Client: The target is a DUF2314 domain-containing protein.

Target sequence: MNCPAPLAAALQAVAAGLPDATNHYFVKANYYDHVDGDQERWWLAVMWLNEETSRNFELGPDALQLDVLLDGRRLAHWTRVSIPYAEIWDILHQRTKGSPNPNGWATLHYDHAAMRMPPVG

Starting binder: GEVRIIFKGENISEDEALQIIEDHKKDFLSFPRLKALLNSSDYDIVITIEARANDDDDSGVGPVTLYPTIRFIDIADPSNVITIKILINTPRN

A model of the two together, with the target as the first chain:
């Protein structure tokens, strides 16, 4: 796992807590990649992780990989995504379902220096 | 410049999608380049929001996924367009 120790600790806490459906996490990254295809890269990615909406959470050598629900056009359509550790800038945790801005979200990881946009606007 | 919103929703209203975007505004404004573009008077702004939510039954537990594409169109040279594609995956309130 090639990432800074603080981020590694936060991601390990997410992995340990995800099987409990009362845990809700946001993972915020500059982008994510699709594991199984050439897709256009979407920037400023924010992903909600919960036991009911994420599967097969895997901490690889350079990236977090998991299945998420991104396509509402087909019920239970899972997408395998890869989020490079270098691109993750914020991880939030809460034990109640809600928007990312309610009181009660705990910051597990924040790295302002990791935030970046594509060059050339 | 002018701001225009184009909305394409599946099982979600424009009002709900815009509220989700508003809830994430602080994250967007934390990126200095994006903040500068949003605050500039040099561009017309077109925001196309594709939004996908689970079926309208009582499940309500699935995520909402928004695919905002923000285009900054240079008023002095409209062939000069900066495009930013954003993904927001979040619980439905």
């Amino acid at each position: 796992m090639n990432c800074p120790a603080p981020l590694a600790a936060a991601l390990q806490a997410v992995a340990a807590g995800l099987p409990d459906a009362t845990n809700h996490y946001f993972v915020k990254a500059n982008y994510y990649d699709h594991v199984d295809g050439d897709q256009e890269r979407w920037w400023l990615a924010v992903m909600w992780l919960n036991e009911e909406t994420s599967r097969n959470f895997e901490l690889g050598p350079d990236a977090l990989q998991l299945d998420v629900l991104l396509d509402g056009r087909r019920l239970a359509h899972w997408t395998r995504v890869s989020i490079p550790y270098a691109e993750i800038w914020d991880i939030l945790h809460q034990r109640t379902k809600g928007s990312p801005n309610p009181n009660g979200w705990a910051t597990l990881h924040y790295d302002h220096a990791a935030m970046r946009m594509p060059p050339v606007g | 410049g002018e701001v225009r919103i184009i909305f394409k929703g599946e099982n979600i209203s424009e009002d709900e999608a815009l509220q989700i975007i508003e809830d994430h505004k602080k994250d967007f404004l934390s990126f200095p380049r994006l903040k500068a573009l949003l605050n500039s008077s040099d561009y017309d702004i077109v925001i196309t929001i594709e939004a996908r939510a689970n079926d309208d039954d009582d499940s309500g537990v699935g995520p909402v996924t928004l695919y905002p594409t923000i285009r900054f169109i240079d008023i002095a040279d409209p062939s000069n367009v900066i495009t930013i594609k954003i993904l927001i995956n979040t619980p439905r309130n």

Consultant: All structures and binding effects here come from computational prediction, not from laboratory measurement.

Client: What do the binder mutations I84F, K85I and I86Y do in the first trial?

Consultant: The predicted effect is negative, so the starting design stays. All lie on strand 4. I85 keeps the backbone hydrogen bond to target W43 but loses the lysine's salt bridge to target E40 and its contact with W42. The new rings still touch target M117 and L44, so losing the lysine is a plausible cause, though it isn't isolated.

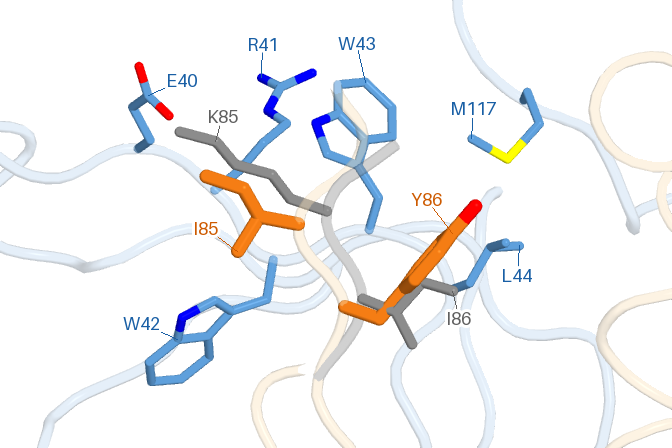
K85I and I86Y near target E40, W42, W43 and L44, with old side chains gray, new ones orange and target residues blue. These views use one predicted model apiece and draw its polar contacts as dashes; only those that persist from model to model count as bonds in the text.

Client: What about L87P, on the same strand?

Consultant: It is predicted to bind far more weakly, and no reliable bound arrangement emerges. Binder L87 nestles against target Y32, M47 and L70 while its backbone pairs with target W43 and V46. Proline lacks an amide hydrogen and fits strands poorly, so it probably disrupts that pairing.

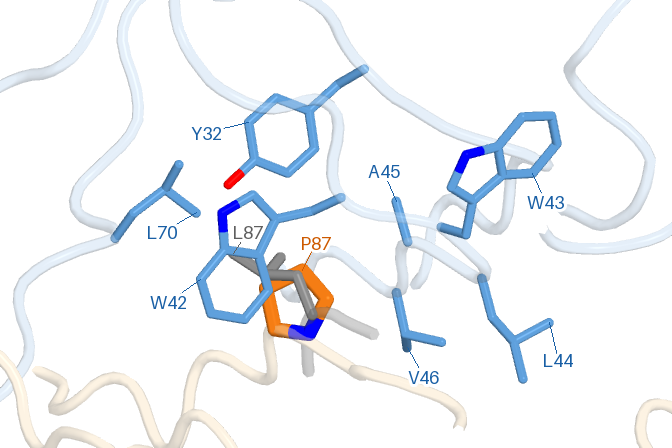
L87P beside target Y32, W43, V46 and L70.

Client: How does F31H with T65Q fare?

Consultant: It underperforms in silico. In a binder loop, H31 gains a hydrogen bond to target R116's backbone but gives up phenylalanine's contacts with target L44 and W89. On strand 3, Q65 bonds to the backbone of target G72 instead of L70. Reduced hydrophobic contact may be the cost, but either mutation could be responsible.

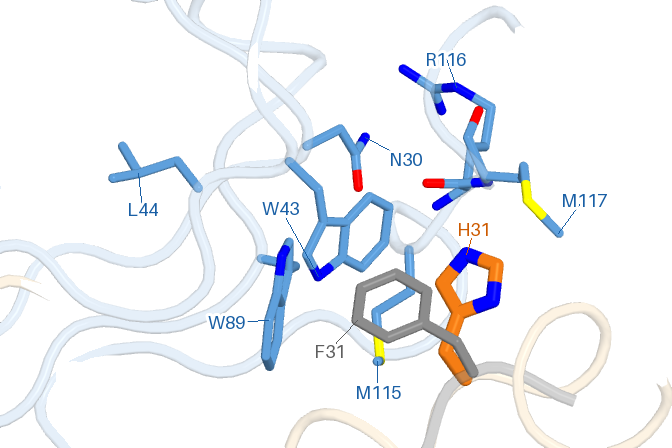
F31H among target L44, W89, M115, R116 and M117.

Client: And S30G with R52A?

Consultant: The predicted effect is neutral, and neither is kept. Binder S30, on helix 1, only grazes the target. On strand 2, A52 loses the salt bridge to target D71, while one appears between binder E10 and target R73. The original bridge seems dispensable or compensated.

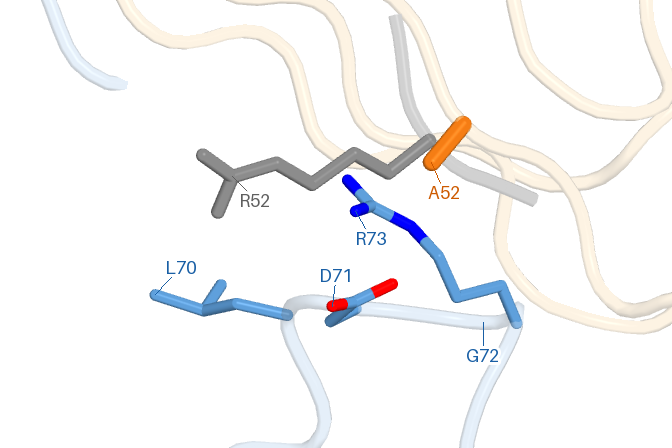
R52A near target D71 and R73.

Client: What happens with D27V, G60E and L87W?

Consultant: This is expected to be a weaker binder. V27, on helix 1, loses the salt bridge to target K28, and loop residue E60 finds no lasting partner. Binder W87 reaches target W42 but loses the backbone bonds to W43 and V46, suggesting that its bulk pushes the strands apart.

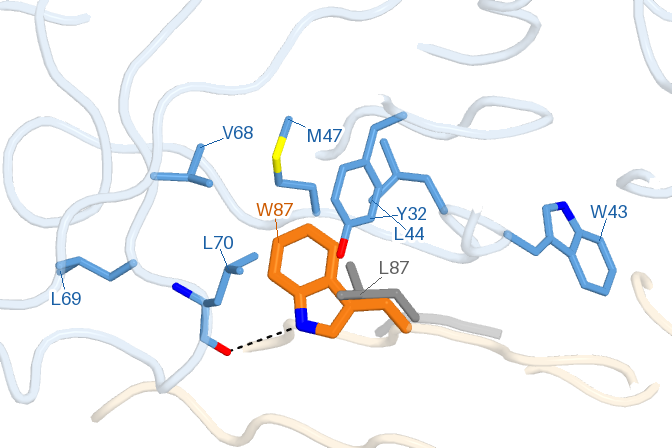
L87W beside target Y32, W43, M47 and L70.

Client: How about D27E with K85Y?

Consultant: The pair is predicted to bind more weakly. Binder E27 preserves the salt bridge to target K28. Binder Y85 still lies against target W42 but has no charge to pair with E40, which again points tentatively to the value of the lysine.

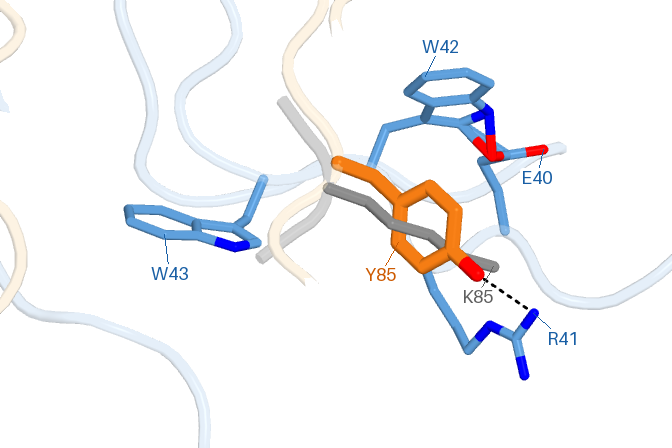
K85Y near target E40, W42 and W43.

Client: What does the trial of D23G, Y67L and I88V show?

Consultant: Predicted binding is about unchanged, so the start remains the best design so far. G23, on helix 1, lets go of target S99 and N101. L67, on strand 3, still touches target W42 but lacks the hydroxyl to bond with target L70's backbone. Binder position 88, on strand 4, only brushes target V46 either way.

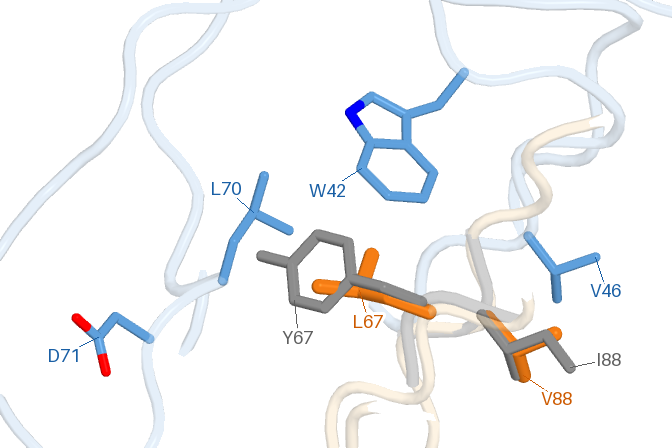
Y67L and I88V near target W42, V46 and L70.

Client: And F31Y with Y67W?

Consultant: This outperforms the start in silico, and both mutations carry forward. Binder Y31 stays against target M115, R116 and M117 while adding hydrogen bonds to target W43 and W89. Binder W67 keeps target W42 and trades the hydrogen bond to L70 for packing against it. A ring with a polar tip may suit the first site, and a broader ring the second, but their contributions can't be separated.

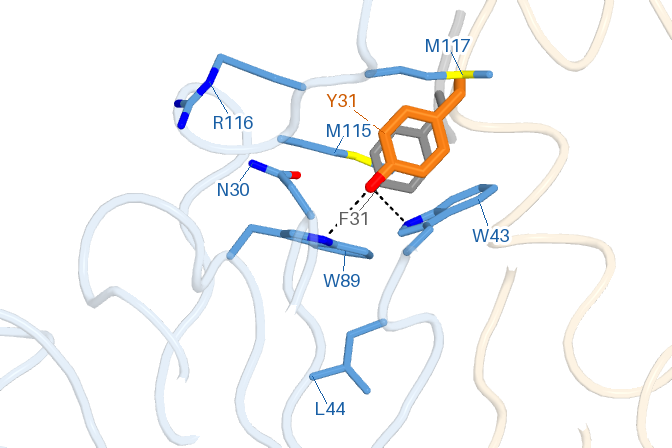
F31Y among target W43, W89, M115, R116 and M117.

Client: What does N89M do on that background?

Consultant: It is predicted to bind more tightly and becomes the best design so far. This strand 4 position keeps its backbone pairing with target V46 and W48. Asparagine's additional hydrogen bonds to the backbone of target W48 and L69 go, but methionine reaches target M47, T53 and V68 while still touching L70. This largely nonpolar pocket apparently prefers a flexible hydrophobic side chain to an amide.

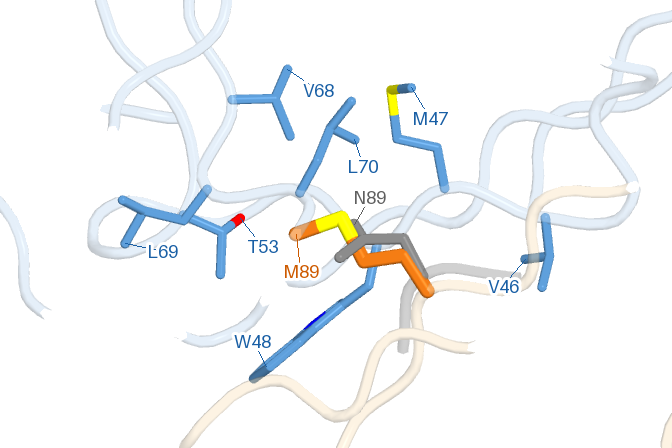
N89M among target M47, T53, V68 and L70.

Client: How does P63F with W67Y compare?

Consultant: It performs about equally in silico and isn't adopted. On strand 3, F63 keeps target W48 and adds G72 and R73. Binder Y67 gains a hydrogen bond to target D71 but stops touching L70. A gain and a loss might cancel, or both might be small.

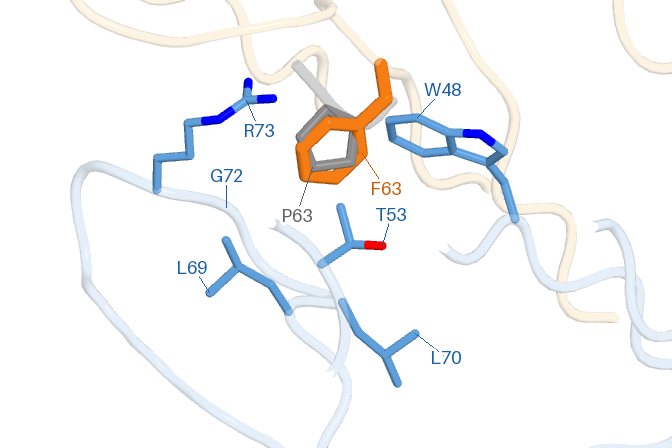
P63F near target W48, G72 and R73.

Client: What about N93L?

Consultant: No real change in binding is predicted, so N93 stays. At the binder's C-terminal tip, asparagine touches target P102, whereas leucine settles against nothing. That contact seems to matter little.

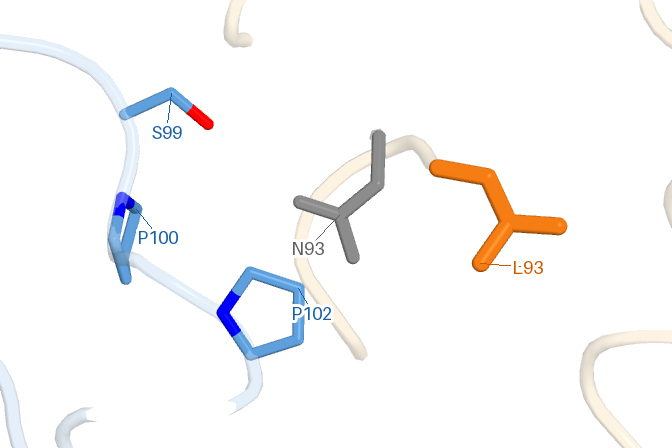
N93L near target S99, P100 and P102.

Client: And S30W with G60V?

Consultant: The predicted effect is neutral, and both are left behind. Binder W30 extends from target M115 to W89 and R116, but neighboring binder Y31 loses its hydrogen bonds to target N30 and W89. Binder V60 makes no stable contact. The large ring may simply exchange one set of interactions for another.

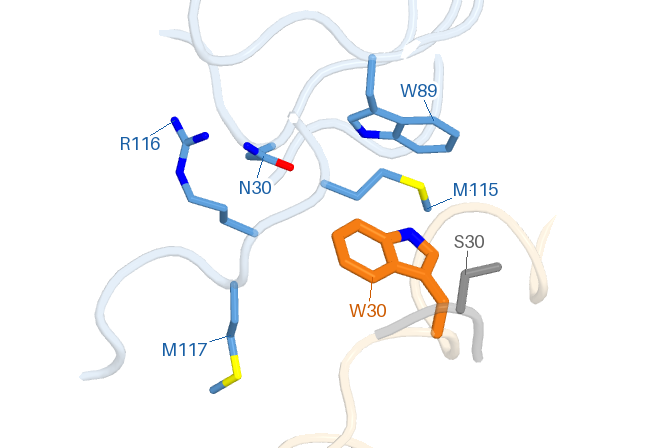
S30W beside target W89, M115 and R116.

Client: What comes of Y31F, L34F and L87F?

Consultant: The combination underperforms the best design so far in silico. Binder F31 cannot make tyrosine's hydrogen bonds to target N30 and W89. On helix 2, F34 touches target M117 instead of W43. Binder F87 contacts more of the target and retains backbone pairing. Losing the hydroxyl is a plausible cost, consistent with the earlier trial containing F31Y, though the other rings could also fit poorly.

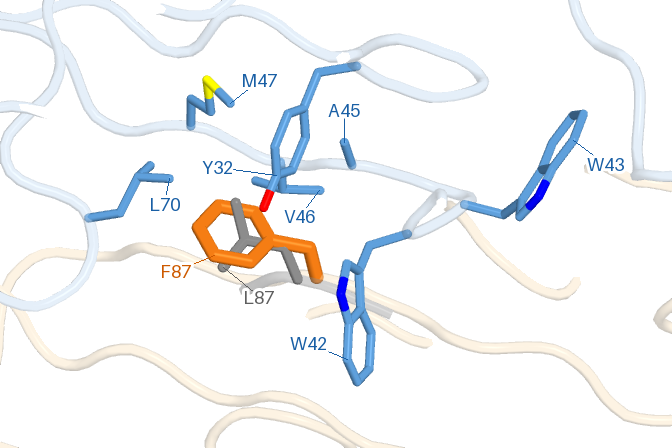
L87F among target Y32, W42, A45, M47 and L70.

Client: How do F28I, N54T and P63F do together?

Consultant: The predicted effect is positive, and all three carry forward. On helix 1, I28 touches target L44 where phenylalanine touched A45. On strand 2, T54 leans on target R73 and bonds to its backbone, where asparagine had no steady partner. Binder F63 spreads from target W48 to T53, L69 and G72, and the backbones of binder D55 and G60 also engage target R73. P63F was neutral alongside W67Y, so the credit belongs to the combination.

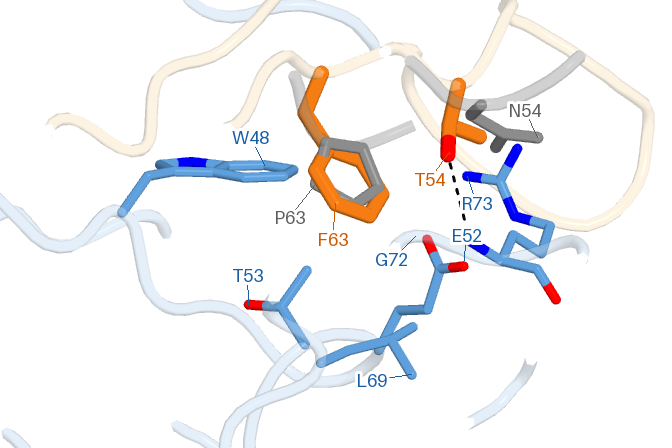
P63F and N54T near target W48, T53, L69, G72 and R73.

Client: What about R52Y with I84R?

Consultant: The result is expected to be a weaker binder. Binder Y52 gives up the salt bridge to target D71, and binder T54 and F63 lose some of their new contacts. Binder R84 adds target W43 and V120 to M117, but brings a charge to nonpolar surroundings. Since the trial with R52A was neutral, that charge or the disturbed neighbors may matter more than the bridge.

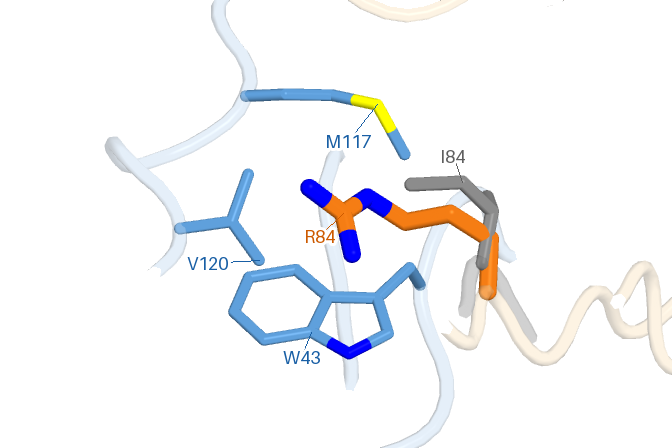
I84R beside target W43, M117 and V120.

Client: And I86M alone?

Consultant: It ties in silico, so I86 stays. Either side chain rests on target L44 from strand 4, and the longer methionine finds no additional partner.

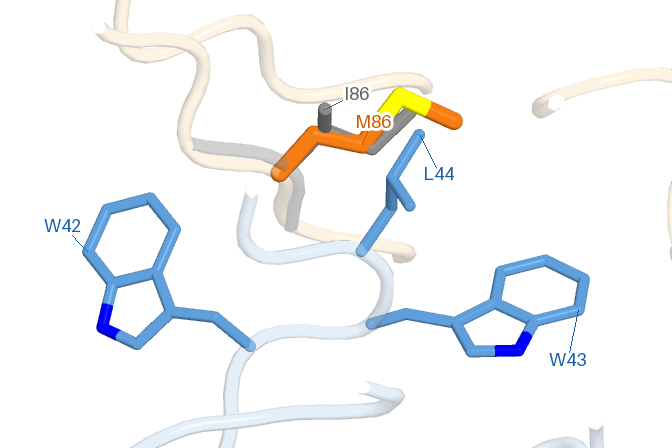
I86M near target W42, W43 and L44.

Client: What does R52K do?

Consultant: It is predicted to bind about as tightly, and R52 is retained. Lysine preserves both the contact and the salt bridge with target D71, so either positive side chain appears to serve.

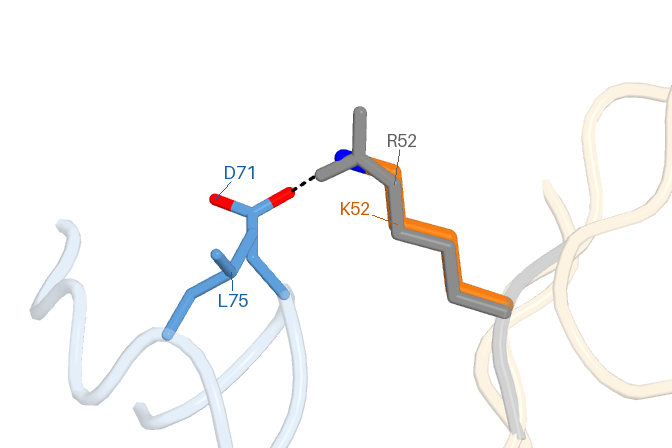
R52K near target D71 and L75.

Client: How does the trial of F63N, P68F and K85Q turn out?

Consultant: Its predicted effect is negative. Binder N63 holds on to target W48 but loses T53, L69 and G72. Binder Q85 replaces the salt bridge to target E40 with a hydrogen bond. Position 68, on the binder's strand 3, hardly reaches target W42 in either form, so the lost ring and lost charge are the likelier causes.

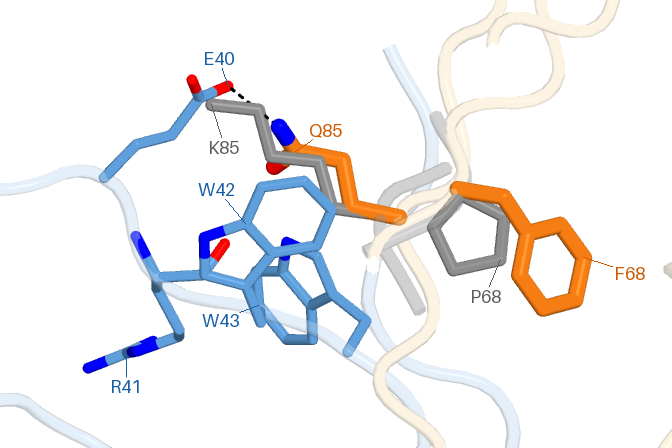
K85Q and P68F near target E40, W42 and W43.

Client: And R33P with N93D?

Consultant: Expected binding is much the same, and neither is kept. On helix 2, P33 touches target M117 where arginine touched V120, while binder position 93 only skims target P102 before and after. Both sites appear tolerant.

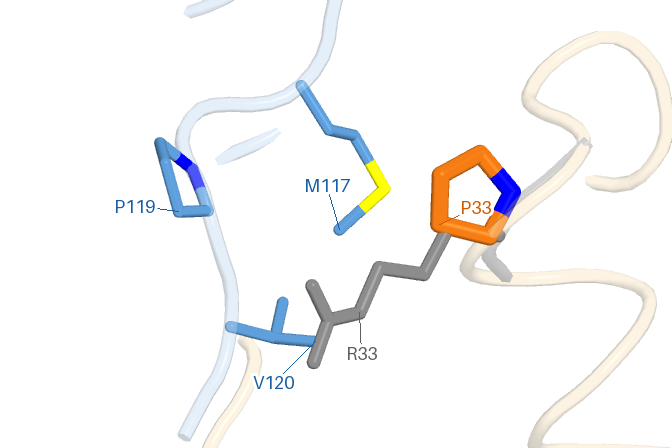
R33P near target M117, P119 and V120.

Client: Which design is best overall?

Consultant: The one carrying F28I, Y31 from F31Y, N54T, P63F, Y67W and N89M. It is predicted to bind far more tightly than the start, with a confidently modelled interface.

Final binder: GEVRIIFKGENISEDEALQIIEDHKKDILSYPRLKALLNSSDYDIVITIEARATDDDDSGVGFVTLWPTIRFIDIADPSNVITIKILIMTPRN

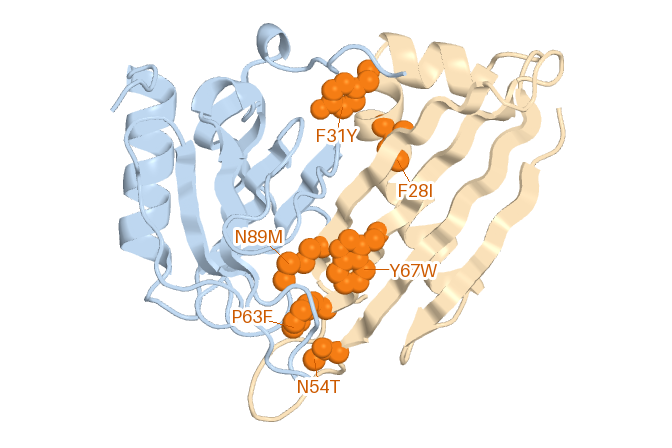
The final complex, with the target pale blue, the binder pale orange and side chains that differ from the start as orange spheres.

Client: What does this target want from a binder?

Consultant: The predictions favor a binder strand that pairs with the target's backbone from W43 to W48, through binder positions 85, 87 and 89. Along it, they favor lysine at 85 beside target E40 and W42, leucine at 87 against target Y32 and L70, and nonpolar residues at 84 and 86 facing target M117 and L44. Methionine at 89, reaching target T53 and V68, is the only gain traced to a single mutation.

Around that strand, the evidence comes from combinations. It favors tyrosine at binder 31, bonding to target N30 and W89, and aromatic rings at binder 63 and 67, covering target W48 and W42 respectively. Isoleucine at 28 against target L44 and threonine at 54 against target R73 belong to the same design. An acidic residue at binder 27 complements target K28, and arginine or lysine at 52 complements target D71, although that bridge looks less important. Binder positions 23, 30, 33 and 93 tolerate the changes tried.

Above all, the predictions argue against proline at binder 87. More tentatively, they disfavor large rings there, removing the charge at 85, adding one at 84, or giving up the hydroxyl at 31. Touching more of the target is not enough by itself: the favored side chains match the local chemistry and leave the backbone pairing intact.